# Reading a nanobody interface with arsenate reductase

The target is an arsenate reductase from Alphaproteobacteria: MKEKAVSEVVIYHNPACGTSRNTLALLREKGVEPRVVEYLRAGWTEAQLTALAARAGVPLRAFLRTRGTPAEALGLTAPDVSEAALAAAMVRDPILVERPVVEGPGGVAVCRPPEKALTLL

The starting binder is a nanobody: EVQLVESGGGLVKPGGSLRLSCAASGFTDNFGIMAWFRQAPGKEREFVSKINILGGAEYADSVKGRFTISRDNAKNSLYLQMNSLRAEDTAVYYCARLQFTGRLVEYIWGQGTLVTVSS

The predicted pose of the binder on its target:
């Protein structure tokens, strides 16, 4: 017996990133068609980032992308940087968020490696 | 087609234990979240526990510490160990598994197995 749909699967995708492409391909290989959000173009809101981190069960700092970004130069890697300051920085510069973030019925995670996405289905 | 068959329900005294099993068949893969729900007479179906392909488990507050969910991916089977049973645990217990068809995400349900906790 089938029942009403649960929450959709969303991937916050960077097509220039191999891990992000591999995660999307893995989902599609499994017959899952996520809603694809190209976050570098769409941007983030502070509310969105806060909600994603809460669903992931981690502090927002866990979403900070350091390699290949100005995070260290901006002082964002310091342990005493507030969640509000991290969120504001990520809104100003979306590249500061790790990729891909996947949201599904099982929660939210940064899918590095791509196979972590399967725990969210 | 796809099918979930629960077993292991029965009558048990308060403080007792039962182990529920669910056999899944007809699924082309084994990755989706599997879950237990229950429905007491006159109440809405409520979440009990769920487990992902890697064994990560979540429990409703009312059963934490008393119930343990597990899965055997090789046998495509789901289990619920229920300890320290109480009268309020009396319900029909349903096995469920997520199925994905493109963007459609839905639970596939078993027929249920009755658990009665009574003196």
């Amino acid at each position: 017996m089938k029942e009403k749909a649960v929450s959709e699967v969303v991937i916050y995708h960077n097509p220039a990133c191999g891990t992000s492409r591999n995660t999307l391909a893995l989902l599609r290989e499994k017959g899952v068609e996520p809603r694809v959000v190209e976050y570098l173009r769409a941007g983030w809101t502070e509310a969105q980032l806060t909600a994603l981190a809460a669903r992931a069960g981690v502090p927002l700092r866990a979403f900070l992308r350091t390699r290949g970004t100005p995070a260290e130069a901006l002082g964002l890697t310091a342990p005493d940087v507030s969640e509000a300051a991290l969120a504001a920085a990520m809104v100003r510069d979306p590249i500061l968020v790790e990729r891909p973030v996947v949201e599904g019925p099982g929660g939210v995670a940064v899918c590095r490696p791509p196979e972590k996405a399967l725990t969210l289905l | 087609e796809v099918q979930l068959v629960e077993s292991g329900g029965g009558l048990v005294k308060p403080g007792g234990s039962l182990r529920l099993s669910c056999a899944a068949s007809g699924f082309t893969d084994n990755f989706g979240i599997m879950a237990w729900f229950r429905q007491a007479p006159g109440k809405e179906r409520e979440f009990v526990s769920k487990i992902n392909i890697l064994g990560g488990a979540e429990y409703a507050d009312s059963v934490k510490g008393r119930f343990t969910i597990s899965r055997d991916n090789a046998k495509n089977s789901l289990y619920l160990q229920m300890n320290s049973l109480r009268a309020e645990d009396t319900a029909v217990y349903y096995c469920a598994r997520l199925q994905f068809t493109g963007r459609l995400v839905e639970y596939i349900w078993g027929q249920g197995t009755l658990v009665t906790v009574s003196s």

The site brings together the target's N-terminal stretch, its segment around K30 to R35, its P105 loop and its C-terminal end, L118 to L121. All structures and binding outcomes here are computed, and none has been measured.

Numbering runs sequentially along each chain rather than following an antibody scheme, and residues belong to the binder unless marked as the target's. Each candidate carries one replacement in the parent, meaning the best design so far.

## R103Y

R103 in CDR3 rests against target E33. Would you expect R103Y to destabilise the complex?

Yes, it is predicted to be greatly destabilised, so arginine stays. The candidate has no reliable modelled pose, leaving the cause open.

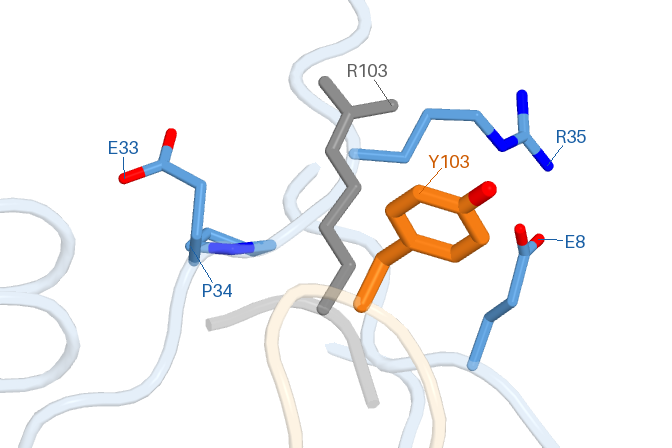
R103Y is shown with the old side chain gray, the new one orange, and target E8, E33, P34 and R35 blue. Dashes in these pictures mark polar contacts in a single prediction; only those that persist from model to model count as bonds in the text.

## E106A

E106 in CDR3 lies against target K2 and forms a salt bridge with it. Does E106A improve, impair or maintain binding?

It impairs predicted binding and is dropped. Alanine cannot form that charge pair, a plausible cost, though the pose is too uncertain to confirm this.

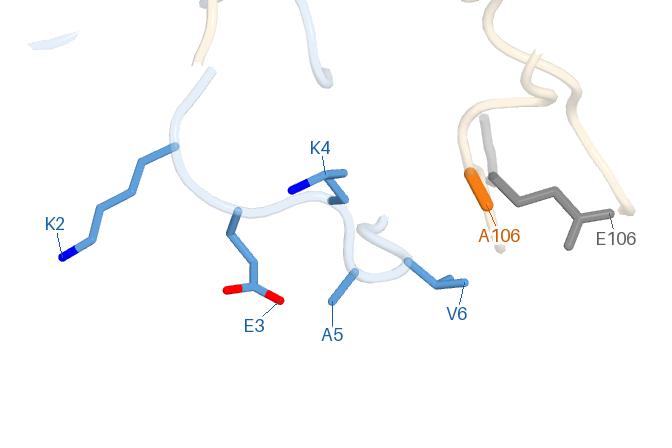
E106A is shown beside target K2 through V6.

## V105A

V105 in CDR3 only grazes target K4, A5, S7 and P105. Does V105A compromise binding relative to the parent?

No, it is a predicted improvement and becomes the parent. A105 makes a backbone hydrogen bond with target S7 and sits against target P105. R103 also gains a salt bridge to target E8 and a backbone bond to target V9. The smaller side chain probably lets CDR3 settle along the target's strand.

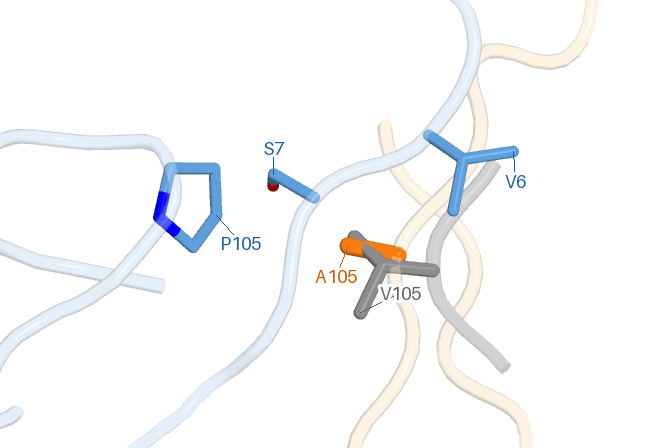
V105A is shown with target V6, S7 and P105.

## R103Y on the V105A parent

R103 now touches target E8, P34 and R35, pairs its charge with that glutamate, and makes backbone bonds with target V9 and E33. Is R103Y better, worse or a tie here?

Far worse, by prediction, and it is dropped. Tyrosine keeps the packing and backbone bonds but loses the salt bridge, the likely cause. L104 also loses contact with target E8, and A105 with target P105.

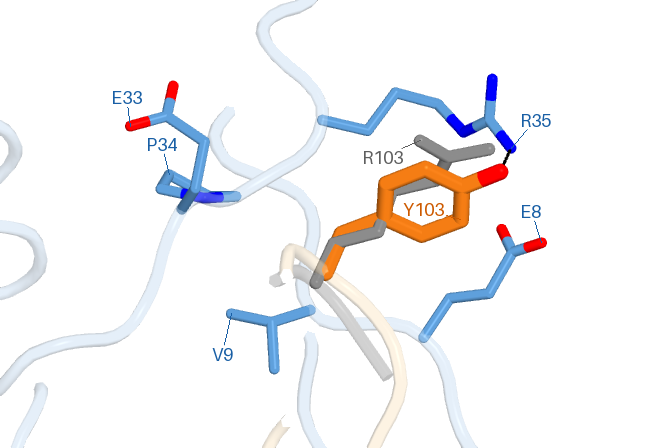
R103Y is shown among target E8, V9, E33, P34 and R35.

## I33L

I33 in CDR1 holds target L121 through packing and a backbone hydrogen bond. Would you expect I33L to destabilise the complex?

Yes, modelled stability falls, and isoleucine stays. Leucine merely brushes target G106 and L121, without the bond. Moving the side chain's branch point seems to spoil the fit despite similar hydrophobicity.

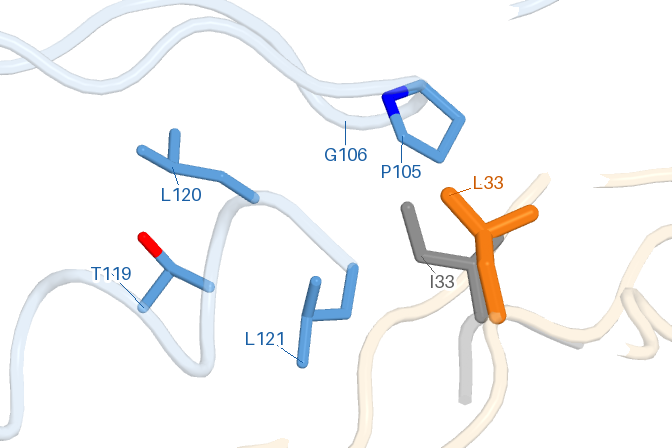
I33L is shown near target P105, G106 and T119 through L121.

## G102S

G102 in CDR3 bonds backbone to backbone with target E33. Does G102S improve, impair or maintain binding?

It severely impairs predicted binding, so glycine stays. Serine only skims target G31 to E33, and both it and R103 lose their backbone bonds to target E33. The loop may need a conformation or close approach that glycine allows.

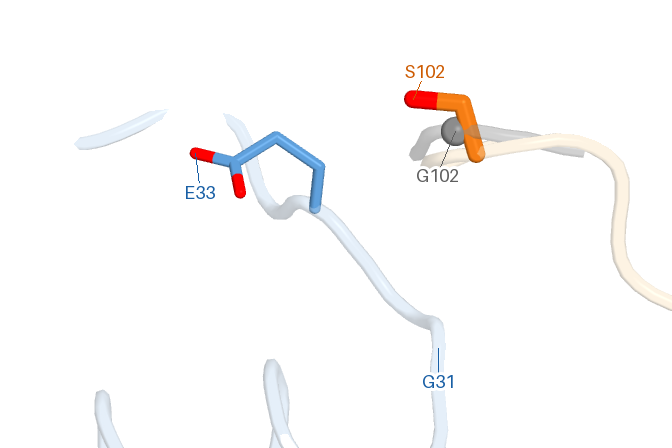
G102S is shown with target G31 and E33.

## F31K

F31 in CDR1 lies across target K30, V32 and L121. Does F31K compromise binding?

Yes, heavily in the prediction, and it is dropped. Lysine finds no lasting contact. K50 and I53 gain contacts, but I33 loses its bond to target L121, N52 leaves target T119, and F100 leaves target P105. A positive charge near target K30 may shift the whole pose.

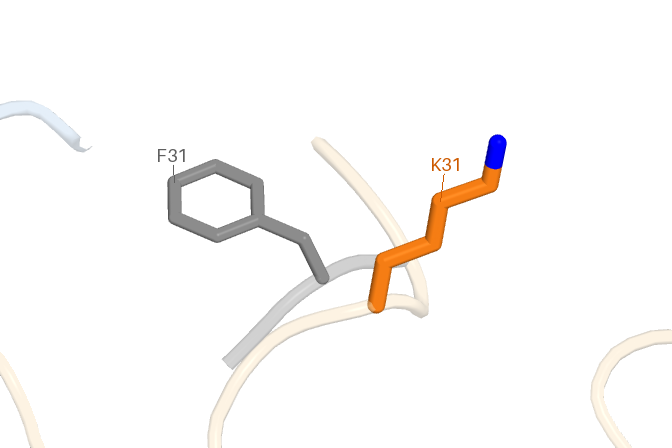
F31K is shown with the old binder laid onto the new pose and no target residue near enough to draw.

## A105F

A105 bonds to the backbone of target S7 and touches target P105. Is A105F better, worse or a tie?

Far worse, as computed, so alanine stays. The ring reaches target V9, V32, P105 and L121, and the backbone bonds to target V6 and S7. However, F100 loses target V9, P105 and L121, suggesting that the two rings compete for one hydrophobic patch.

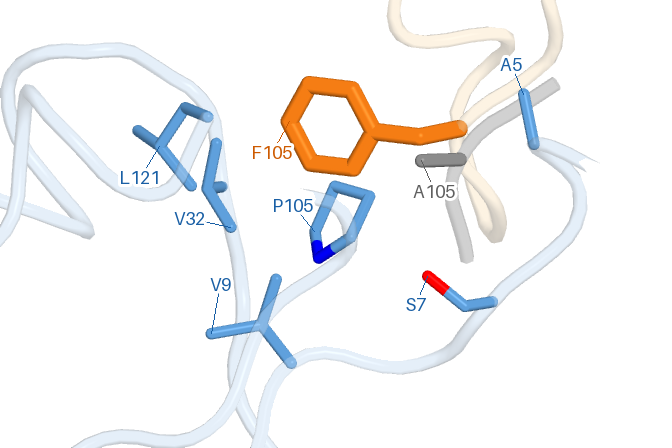
A105F is shown among target A5, S7, V9, V32, P105 and L121.

## G32D

G32 in CDR1 has only glancing contact with target L121. Would you expect G32D to destabilise the complex?

Yes, the predicted loss is large, and glycine stays. No dependable pose emerges, so crowding or repulsion near the target's C-terminus is only a guess.

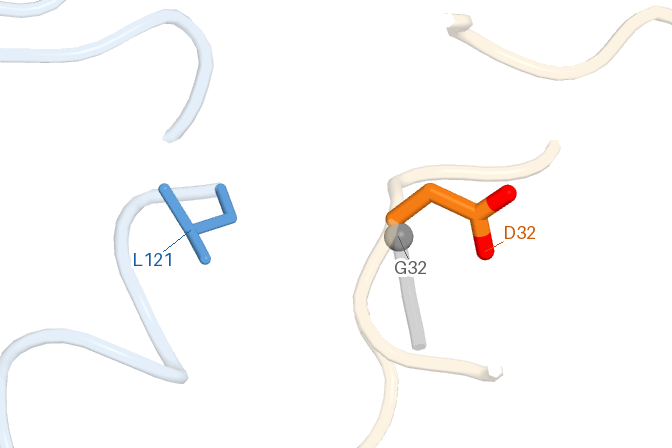
G32D is shown beside target L121.

## E106Y

In this parent, E106 touches target V6 and no longer pairs with target K2. Does E106Y improve, impair or maintain binding?

It improves predicted binding, making V105A+E106Y the parent. Tyrosine lies along target E3, K4 and A5. K50 gains a hydrogen bond to the backbone of target P105, L104 meets target A5, and Y107 meets target V6. With the salt bridge already gone, a neutral residue may suit the neighbourhood of acidic target E3 better.

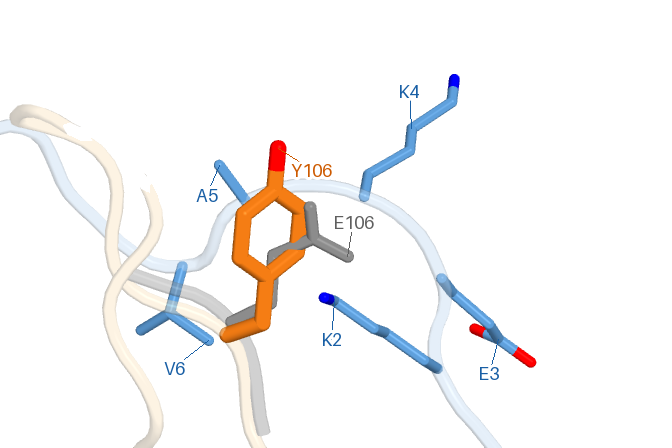
E106Y is shown alongside target K2 through V6.

## R103Y on the V105A+E106Y parent

R103 retains its packing, its backbone bonds and its salt bridge to target E8. Does R103Y compromise binding in this setting?

Yes, predicted binding weakens, and arginine stays. Tyrosine preserves every contact except the salt bridge, which points more directly to the value of charge.

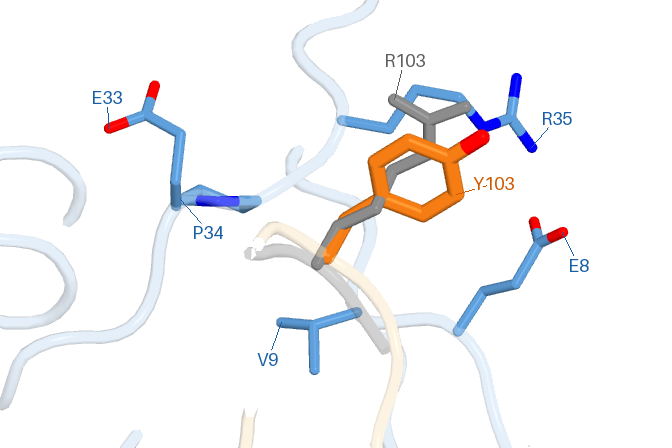
R103Y is shown with target E8, V9 and E33 through R35.

## F100T

F100 in CDR3 nestles among target V9, V32, P105 and L121. Is F100T better, worse or a tie?

Worse, by prediction, and it is dropped. Threonine reaches only target V32, and K50 loses its bond to target P105. Although L98 picks up target L121, this apparently cannot replace the ring's hydrophobic coverage.

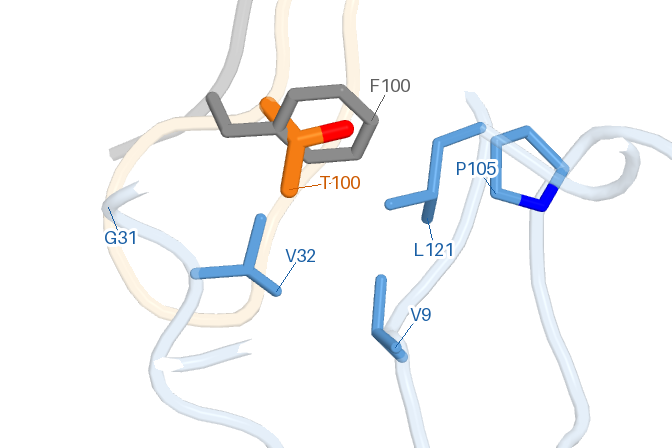
F100T is shown among target V9, G31, V32, P105 and L121.

## I33H

I33 still presses against target L121 and bonds to its backbone. Would you expect I33H to destabilise the complex?

Yes, computed stability drops, so isoleucine stays. Histidine keeps both interactions and adds another hydrogen bond to target L121, but F31 loses that residue. L54 shifts from target T119 to target L118, and W109 meets target E3. A polar ring may fit this hydrophobic spot poorly despite the extra bond.

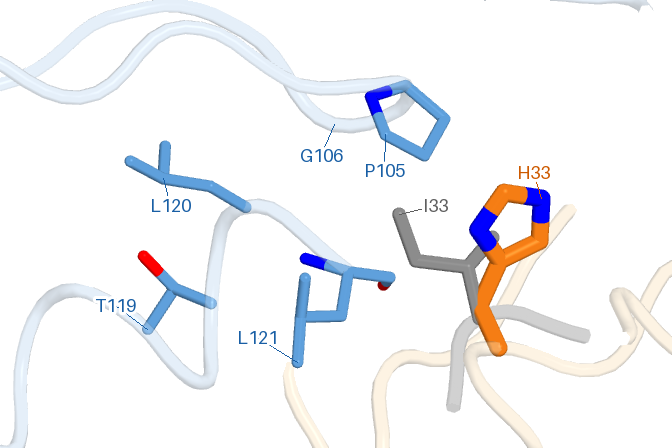
I33H is shown near target P105, G106 and T119 through L121.

## F31P

F31 now leans on target K30 and L121. Does F31P improve, impair or maintain binding?

It roughly maintains predicted binding, and the parent is unchanged. Proline makes no persistent contact, so the ring appears dispensable here. The F31K penalty may therefore stem from lysine itself, although the parents differ.

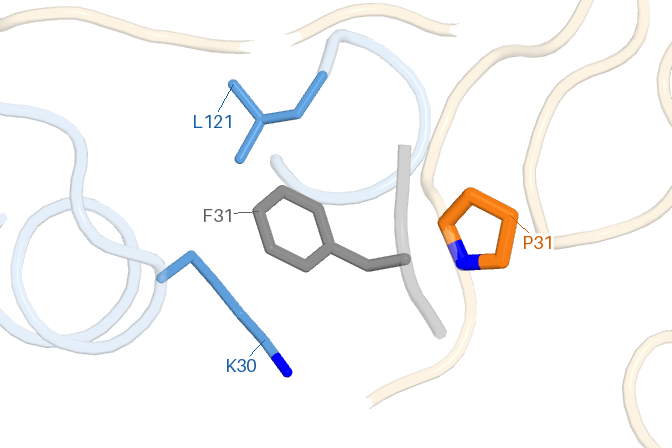
F31P is shown with target K30 and L121.

## L98V

L98 in CDR3 touches target P105. Does L98V compromise binding relative to the parent?

No, it is a predicted improvement and is carried forward. Valine keeps that contact, and I33 now reaches target P105 too. The shorter side chain plausibly makes room for this neighbour.

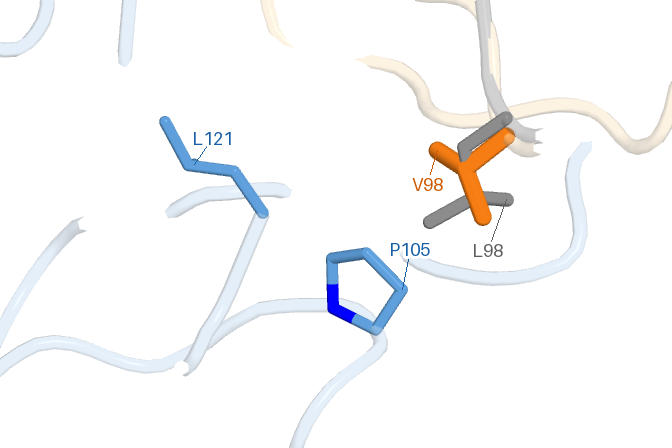
L98V is shown beside target P105 and L121.

## L104Y

L104 in CDR3 rests on target A5 and E8. Is L104Y better, worse or a tie?

A predicted tie, so leucine stays. Tyrosine touches the same residues, and its extra bulk seems to add little.

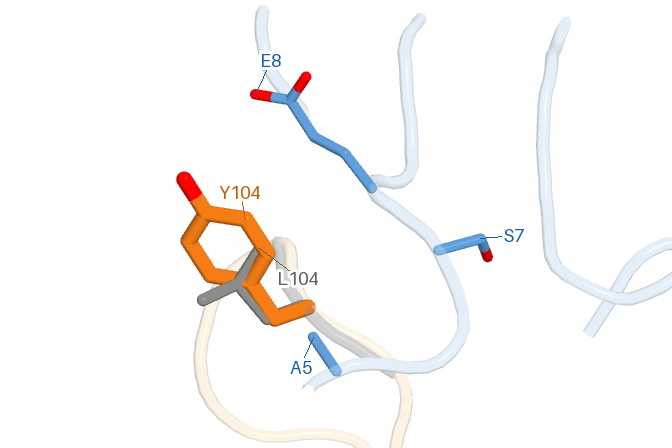
L104Y is shown with target A5, S7 and E8.

## Y106T

Y106 spans target E3, K4 and A5. Would you expect Y106T to destabilise the complex?

No, modelled stability stays about the same, and the parent keeps tyrosine. Threonine touches only target A5, so the E106Y gain may owe more to removing glutamate than to adding a ring. E106A removes it too, but from a parent where it forms a salt bridge.

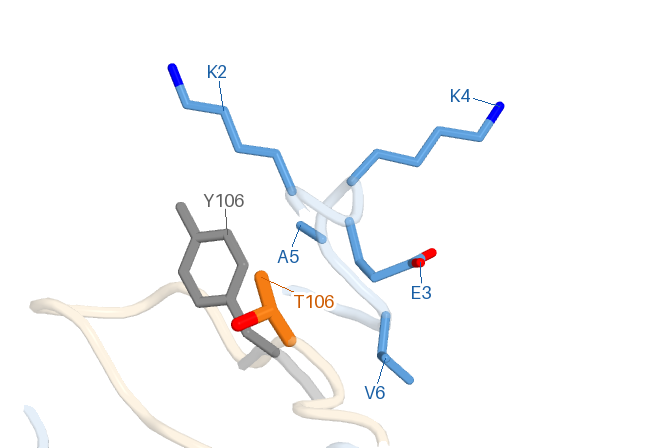
Y106T is shown alongside target K2 through V6.

## R103K

R103 pairs with target E8, touches target P34 and R35, and makes backbone bonds with target V9 and E33. Does R103K improve, impair or maintain binding?

It is expected to roughly maintain binding, and arginine stays. Lysine keeps the salt bridge and backbone bonds, though it stops packing against target R35 and sits near that like charge. Positive charge seems to matter more than arginine's shape.

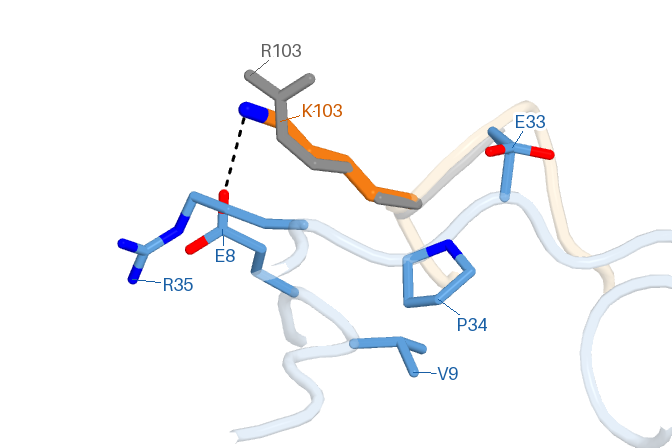
R103K is shown among target E8, V9 and E33 through R35.

## Y107K

Y107 in CDR3 covers target V6. Does Y107K compromise binding?

Yes, predicted binding weakens, and tyrosine stays. Lysine only brushes target M1, K2 and V6. F31 gains target V32, but I33 and K50 both lose target P105. The ring probably helps to seat the binder against the nonpolar valine.

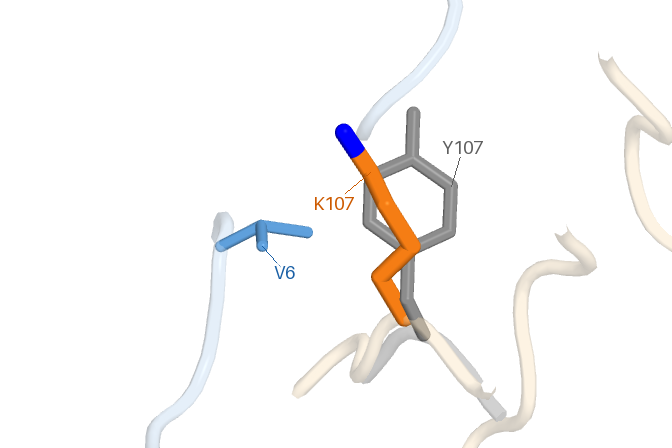
Y107K is shown beside target V6.

## L98V+V105A+E106Y

The best design of the series carries these three replacements: EVQLVESGGGLVKPGGSLRLSCAASGFTDNFGIMAWFRQAPGKEREFVSKINILGGAEYADSVKGRFTISRDNAKNSLYLQMNSLRAEDTAVYYCARVQFTGRLAYYIWGQGTLVTVSS

It is predicted to bind far better than the start, with a confidently modelled interface.

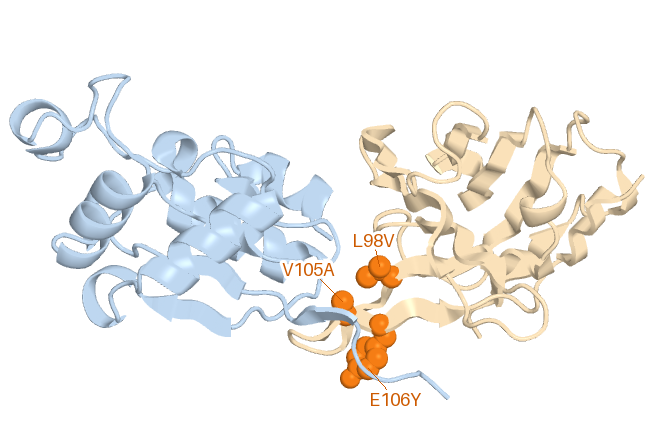
The whole final complex is shown with the target pale blue, the binder pale orange and the side chains that differ from the start as orange spheres.

## What this target wants from a binder

The predictions favor a CDR3 whose backbone bonds to target V6, S7, V9 and E33. That arrangement does best with glycine at binder position 102, a small alanine at 105, and arginine or lysine at 103 facing target E8.

They also favor close hydrophobic packing around target P105 and L121, supplied by the F100 ring and the beta-branched I33 and V98, with Y107 covering target V6. Once A105 is present, neutral tyrosine or threonine suits binder position 106. Position 104 accepts leucine or tyrosine, and 31 accepts phenylalanine or proline.

On the binder, the predictions disfavor lysine at 31 or 107, aspartate at 32, leucine or histidine at 33, threonine at 100, serine at 102, tyrosine at 103 and a bulky ring at 105. A replacement that adds contacts of its own can still lower predicted binding when its neighbours lose theirs.